Designing a nanobody against a Davidia DCD domain

The target was a DCD domain-containing protein from the dove tree, Davidia involucrata, possibly a single domain of it.

Target sequence: MFRSRFTIRPKFHPWSTRFSMEYGEEENGIVGRFLEAGAIFMSNIATKSECFKRKLFGLPSAQANFVKHVKAGMLLFLFEFERRELYGVFRACSNGSMNIVPHAFSSSRKQFPAQVRFTLLRDCRPLYEHEFRDAIKNNYFSLKKFNFGLFENQVRKLMWFNFHEF

The binder was a 120-residue nanobody with three binding loops, CDR1 to CDR3.

Starting sequence: QVQLQESGGGLVQAGGSLRLSCAASGSVSDLATMGWYRQAPGKQRELVAAIRSNGITKYANSVKGRFTISRDNAANTVYLQMNSLKPEDTAVYYCNVKQPLGLFGEVEYWGQGTQVTVSS

Predicted starting complex, target first:
Amino acid sequence: MFRSRFTIRPKFHPWSTRFSMEYGEEENGIVGRFLEAGAIFMSNIATKSECFKRKLFGLPSAQANFVKHVKAGMLLFLFEFERRELYGVFRACSNGSMNIVPHAFSSSRKQFPAQVRFTLLRDCRPLYEHEFRDAIKNNYFSLKKFNFGLFENQVRKLMWFNFHEF
Amino acid sequence: QVQLQESGGGLVQAGGSLRLSCAASGSVSDLATMGWYRQAPGKQRELVAAIRSNGITKYANSVKGRFTISRDNAANTVYLQMNSLKPEDTAVYYCNVKQPLGLFGEVEYWGQGTQVTVSS
């Protein structure tokens, strides 16, 4: 039977991005492909307001490596996980780094020190999950959890559904 | 380039039904949004219904419950089932395709139009 092939299984933390070791390929750009075009950041309803007031996205320190690969100029999106809505479109105006605003999100029990500054590129209505799921289908690793790094074709699909109303 | 061919228009009595079809050929994107617009004499062109490549639809309020848009992605064809037709539905119906052009742009294609006339 053909089956003698081995399967490379990705490794991730819950709702975290994939790291280069997760595909078993080192320098073929798999990690770069997840981070070369765009990124999703996350909030709840309360921290979403602070994101927009500060023009700052943040993730927990466990996501520091993912956030540090975000470069100025990349397209960004915000997933609000309580309503499962995706907001866009934003552009990174800093590189991702730790503690850009050290006390940001301090009203939350959880700290979000891995941060990036952004500007609003287009103010679009949020997408419900059934609207964006197909664009990032390959990022899902469970029914409700997905990786936040985006390939170029995924960014194009999200921008198409964010930018182009009926 | 995309070419659009409408069919299915005609004359029908009020309360009747028609089914419009529009076949798209050429370089049709798998992200294309397909739809129908209409223009009555002396009025501006208005959206009737649209369907995204992911199956999500939008309808004008005046046609909700009476019209149904659907698509066959393999044939790049969009359909408009028009039931319970009224004289105010009389218009030229245009097929429309919108699709991405590069990362930030779009391109839009229109059919030649098909006349729908609803007599009282």

The site lay mainly on the target's helices around Glu131 and Trp160 and on its tail, ending at Phe166. Numbering runs sequentially along each chain rather than by an antibody scheme. All structures and binding effects described here were predicted, not measured. Each candidate carried swaps in the binder and was compared with the best design so far, called the reference.

1. When asparagine 54 to phenylalanine (CDR2) and glycine 102 to methionine (CDR3) were introduced, the predicted complex was far weaker. Asn54 had hydrogen-bonded to the backbone of the target's Glu131 and packed against Phe161, while Gly102 only grazed Arg156. Phenylalanine cannot make that bond, but the candidate had no reliable pose, so the cause remained uncertain.

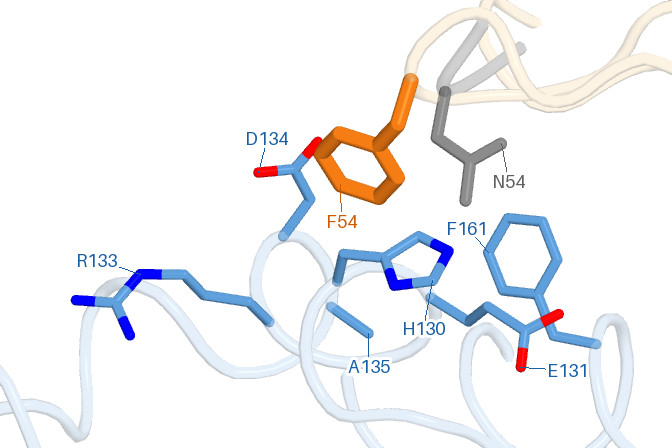
Asparagine 54 to phenylalanine, overlaid on the earlier pose near Glu131 and Phe161, with the old side chain gray, the new one orange and target residues blue. The close-ups each come from a single predicted structure, whose polar contacts are dashed; the discussion ignores those that don't recur across predictions.

2. The candidate with asparagine 54 to leucine and threonine 57 to isoleucine, both in CDR2, was predicted to bind far worse. Thr57 had only brushed the target's Phe166. Leucine is close to asparagine in size but has no amide, so the bond to the target's Glu131 may have mattered, although no dependable pose emerged to show it.

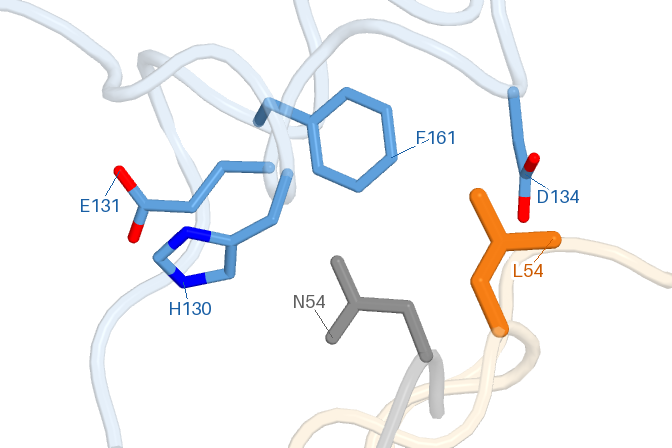
Asparagine 54 to leucine, with the target's His130, Glu131, Asp134 and Phe161.

3. Changing phenylalanine 104 to tyrosine in CDR3 strengthened predicted binding. The ring kept its packing against the target's Met159 and Phe163 and added Leu121. The residue also gained a hydrogen bond to Arg91 and, through its backbone, another to His164. A hydroxyl on an aromatic ring plausibly suited this hydrophobic patch with its polar rim. This candidate became the reference.

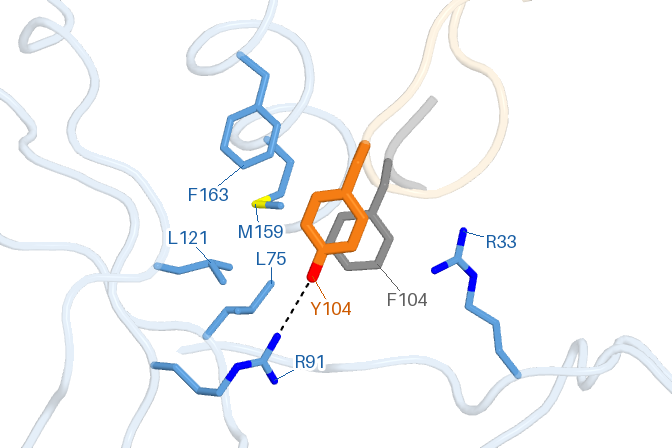
Phenylalanine 104 to tyrosine, with the target's Arg91, Leu121, Met159 and Phe163.

4. Once leucine 31 to isoleucine (CDR1) and glutamine 99 to leucine (CDR3) were made, the modelled interaction was severely undermined. Leu31 had rested on the target's Lys157 and Trp160, with a backbone hydrogen bond to the latter, which Gln99 scarcely reached. The new pose was unreliable, and the old contacts did not explain so large a loss.

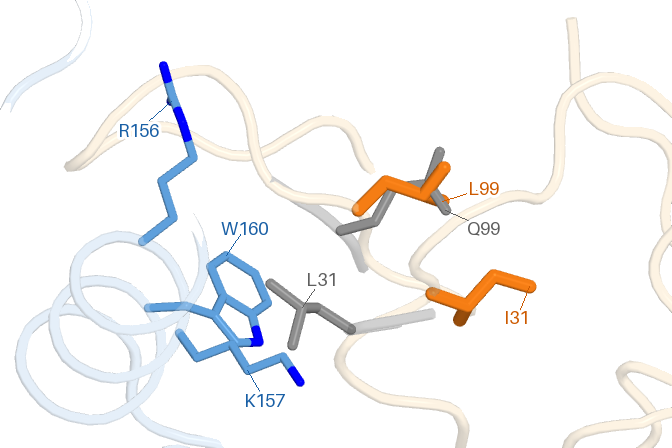
Leucine 31 to isoleucine and glutamine 99 to leucine, overlaid on the earlier pose near the target's Lys157 and Trp160.

5. With proline 100 to phenylalanine and tyrosine 104 to arginine in CDR3, the predicted complex was much weaker. Pro100 had lain against the target's Trp160, and Tyr104 had bonded to Arg91. Losing proline may have loosened the loop, or the new arginine may have repelled Arg91. No trustworthy pose was available to test either idea.

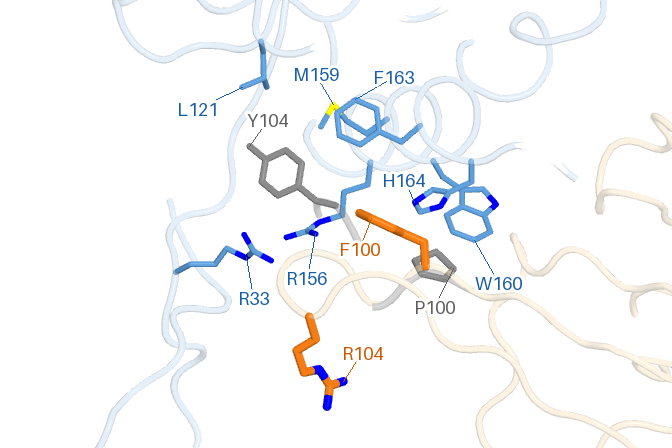
Proline 100 to phenylalanine and tyrosine 104 to arginine, overlaid on the earlier pose near the target's Met159, Trp160 and Phe163.

6. The candidate with glutamate 106 to threonine in CDR3 was predicted to bind about as well as the reference. Threonine still packed against the target's Trp160 but lost glutamate's hydrogen bond to His164. The binder's Tyr104 also lost its bond to His164, while Lys98 came to rest against that histidine. The negative charge seemed dispensable, but the swap was not kept.

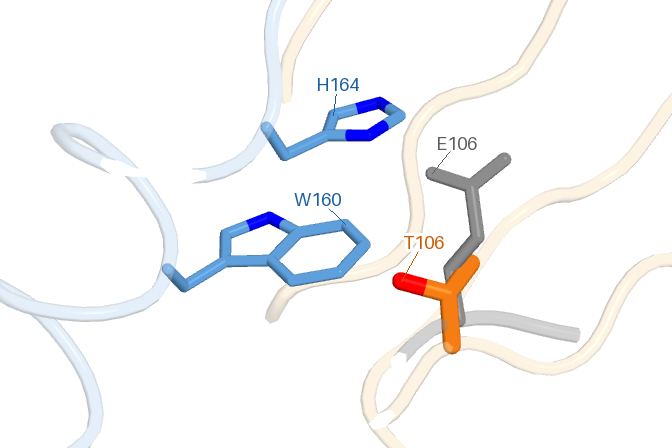
Glutamate 106 to threonine, with the target's Trp160 and His164.

7. Changing threonine 33 to proline (CDR1) and alanine 50 to serine (CDR2) greatly weakened predicted binding. Both original residues had packed against the target's Phe166. Proline could have distorted the backbone, and serine brought polarity to a hydrophobic contact, but without a credible pose these remained guesses.

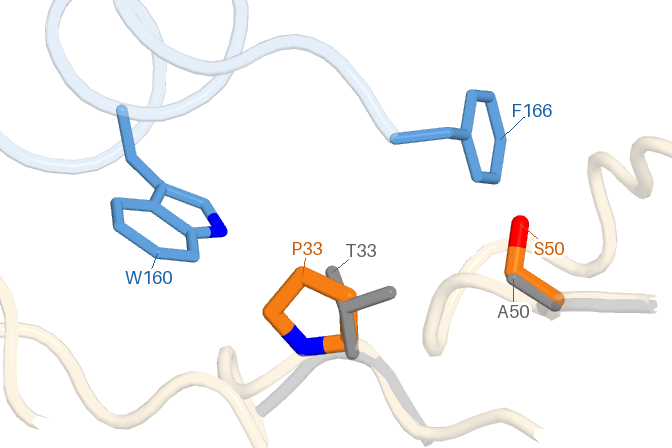
Threonine 33 to proline and alanine 50 to serine, overlaid on the earlier pose near the target's Trp160 and Phe166.

8. Once alanine 32 to isoleucine and threonine 33 to alanine were made in CDR1, the modelled interaction was strengthened. Ala32 had made no lasting contact, whereas isoleucine packed against the target's Lys157, Trp160 and Phe161. Position 33 moved from Phe166 to Trp160. The binder's Leu31 lost its contacts, but Arg52 reached the target's Trp160, Ser53 hydrogen-bonded to Asp134, and Asn54 packed against Glu131. The loop apparently fitted the aromatic surface better, though neither swap was tested alone. Both entered the reference.

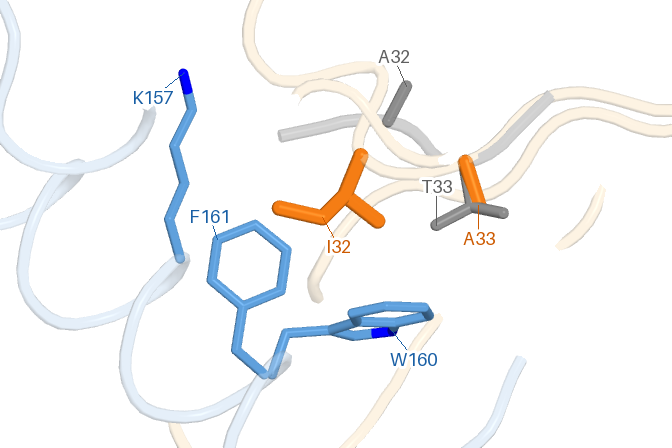
Alanine 32 to isoleucine and threonine 33 to alanine near the target's Lys157, Trp160 and Phe161, with the old binder overlaid on the new pose.

9. When asparagine 54 to arginine (CDR2) and glycine 102 to isoleucine (CDR3) were introduced, the predicted complex was far weaker, with no convincing pose. Asn54 had nestled against the target's Glu131, Asp134 and Phe161, and Gly102 had skimmed Arg156. Arginine might seem suited to the acidic neighbours, but its long side chain may not reproduce asparagine's short bond to the Glu131 backbone.

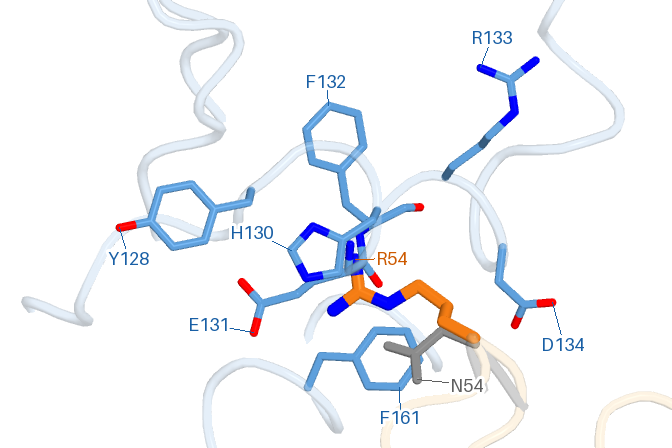
Asparagine 54 to arginine, overlaid on the earlier pose near the target's Glu131, Asp134 and Phe161.

10. The candidate with glycine 102 to isoleucine and tyrosine 104 to aspartate in CDR3 was predicted to bind worse. Isoleucine packed against the target's Arg156, while aspartate retained Phe163 and the backbone bond to His164 but lost Leu121 and Met159. The pose shifted, separating the binder's Leu103 from the target's Leu75. A short, charged side chain probably covered tyrosine's hydrophobic patch poorly.

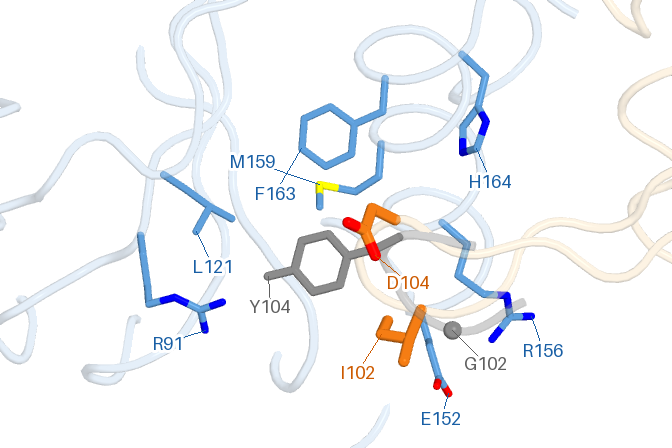
Glycine 102 to isoleucine and tyrosine 104 to aspartate, with the target's Leu121, Arg156, Met159 and Phe163.

11. Changing glycine 105 to serine and glutamate 106 to alanine in CDR3 sharply weakened predicted binding. Gly105 had lightly touched the target's Trp160 and His164, and serine grazed only Trp160. Alanine packed against Trp160 but lost the hydrogen bonds that glutamate made to both residues in this reference. Since threonine had been tolerated at 106, the loss of glycine was a plausible, unproven cause.

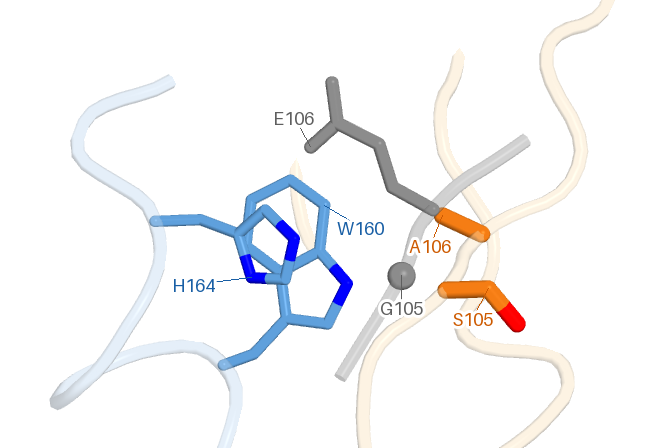
Glycine 105 to serine and glutamate 106 to alanine, with the target's Trp160 and His164.

12. Once arginine 52 to glutamine was made in CDR2, the modelled interaction was badly undermined. Glutamine still packed against the target's Trp160, Phe161 and Phe166, but the hydrogen bond to the His164 backbone vanished and the pose moved. Arginine's reach, and the affinity of its positive charge for aromatic rings, probably anchored the binder here.

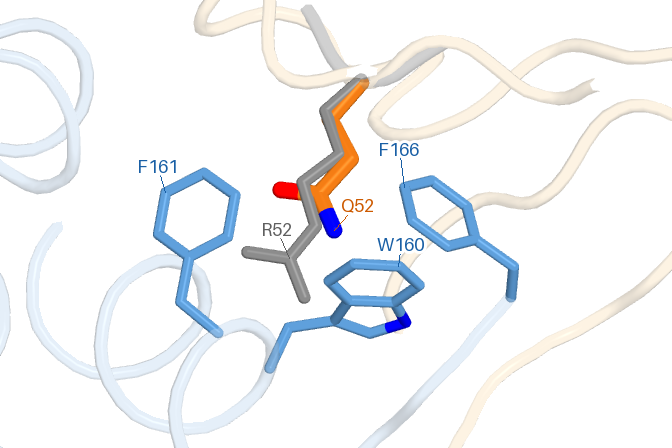
Arginine 52 to glutamine near the target's Trp160, Phe161 and Phe166, with the old binder overlaid on the new pose.

13. When glycine 105 to alanine was introduced in CDR3, the predicted complex was far weaker. The binder shifted, and position 105 left the target's Trp160 and His164 to brush Arg9, Pro10 and Lys11. New contacts formed with the target's Ser4 and Ile8, but the binder's Pro100 lost Trp160, and Tyr104 lost Leu121 and its bond to His164. One methyl group sufficed, suggesting that the loop needed glycine's small size or backbone freedom.

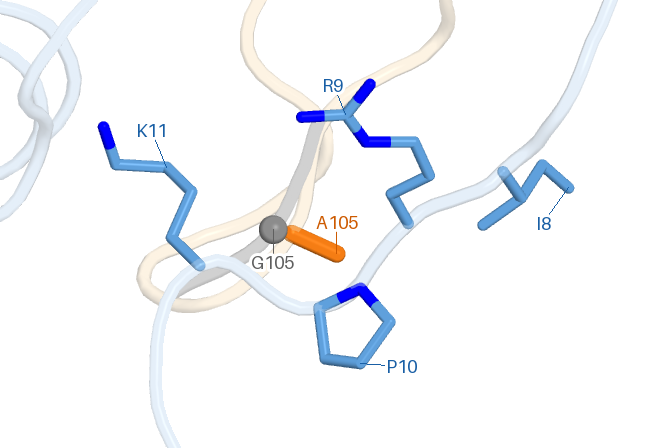
Glycine 105 to alanine near the target's Arg9, Pro10 and Lys11, with the old binder overlaid on the new pose.

14. The candidate with leucine 103 to tyrosine and glutamate 106 to threonine in CDR3 was predicted to bind better. Tyrosine kept leucine's packing against the target's Leu75 and Met159 and extended along the helix to Glu152, Val155 and Arg156. Threonine hydrogen-bonded to Trp160 but gave up His164. Its neutrality in an earlier reference pointed to the larger ring as the likelier source of the gain, without proving it. Both swaps entered the reference.

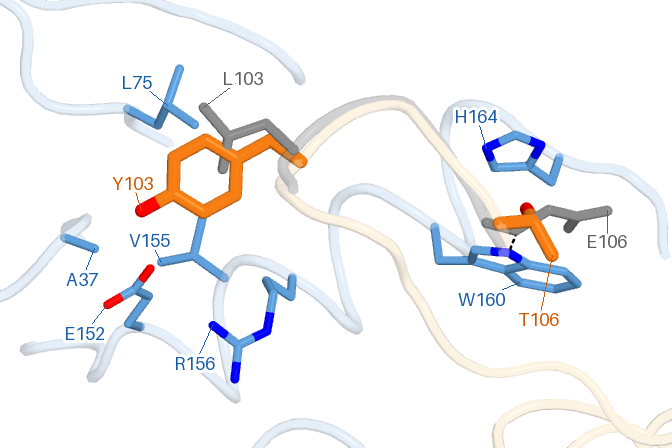
Leucine 103 to tyrosine and glutamate 106 to threonine, with the target's Leu75, Glu152, Val155, Arg156 and Trp160.

15. Changing tyrosine 104 to methionine and glycine 105 to lysine in CDR3 weakened predicted binding. Methionine kept only the target's Phe163, losing Leu121, Met159 and the bonds to Arg91 and His164. Lysine merely grazed Trp160. Removing either the ring or the glycine could have accounted for the decline.

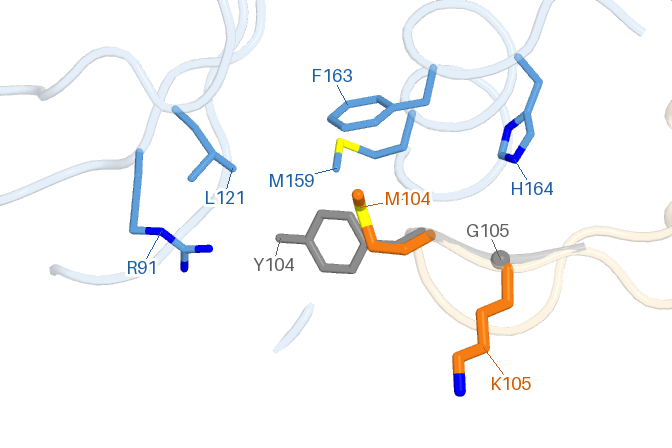
Tyrosine 104 to methionine and glycine 105 to lysine, with the target's Arg91, Leu121, Met159 and Phe163.

Candidate 14 was the best overall, carrying Ile32, Ala33, Tyr103, Tyr104 and Thr106. It was predicted to bind far better than the starting design, with a confidently modelled interface.

Final sequence: QVQLQESGGGLVQAGGSLRLSCAASGSVSDLIAMGWYRQAPGKQRELVAAIRSNGITKYANSVKGRFTISRDNAANTVYLQMNSLKPEDTAVYYCNVKQPLGYYGTVEYWGQGTQVTVSS

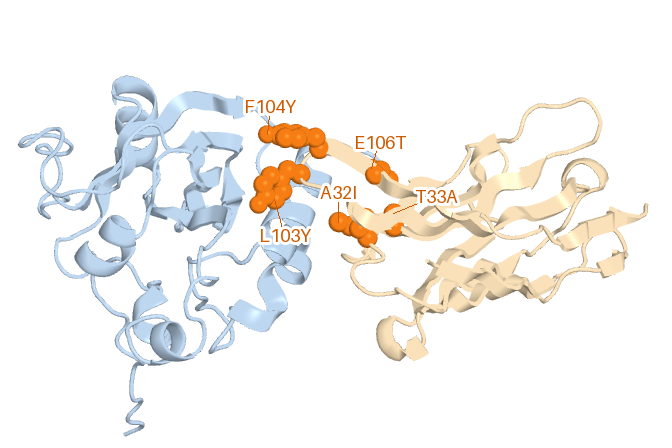
The final complex, with the target pale blue, the binder pale orange and side chains that differ from the start shown as orange spheres.

The predictions favored close coverage of the target's Trp160, Phe161 and Phe166. On the binder, this meant hydrophobic Ile32 paired with small Ala33, alongside Ala50, Pro100 and, most clearly, Arg52, which also bonded to the backbone of the target's tail. Tyrosines at 103 and 104 suited the patch around the target's Met159, offering broad rings and, at 104, a hydroxyl for Arg91. Short polar side chains at 53 and 54 served the target's Asp134 and Glu131, while position 106 accepted glutamate or threonine.

The predictions argued most directly against glutamine at 52 and even a small side chain in place of Gly105. Candidates with larger residues at 54 or 102, or non-aromatic ones at 104, also fared worse, although each of those swaps was tested only alongside another.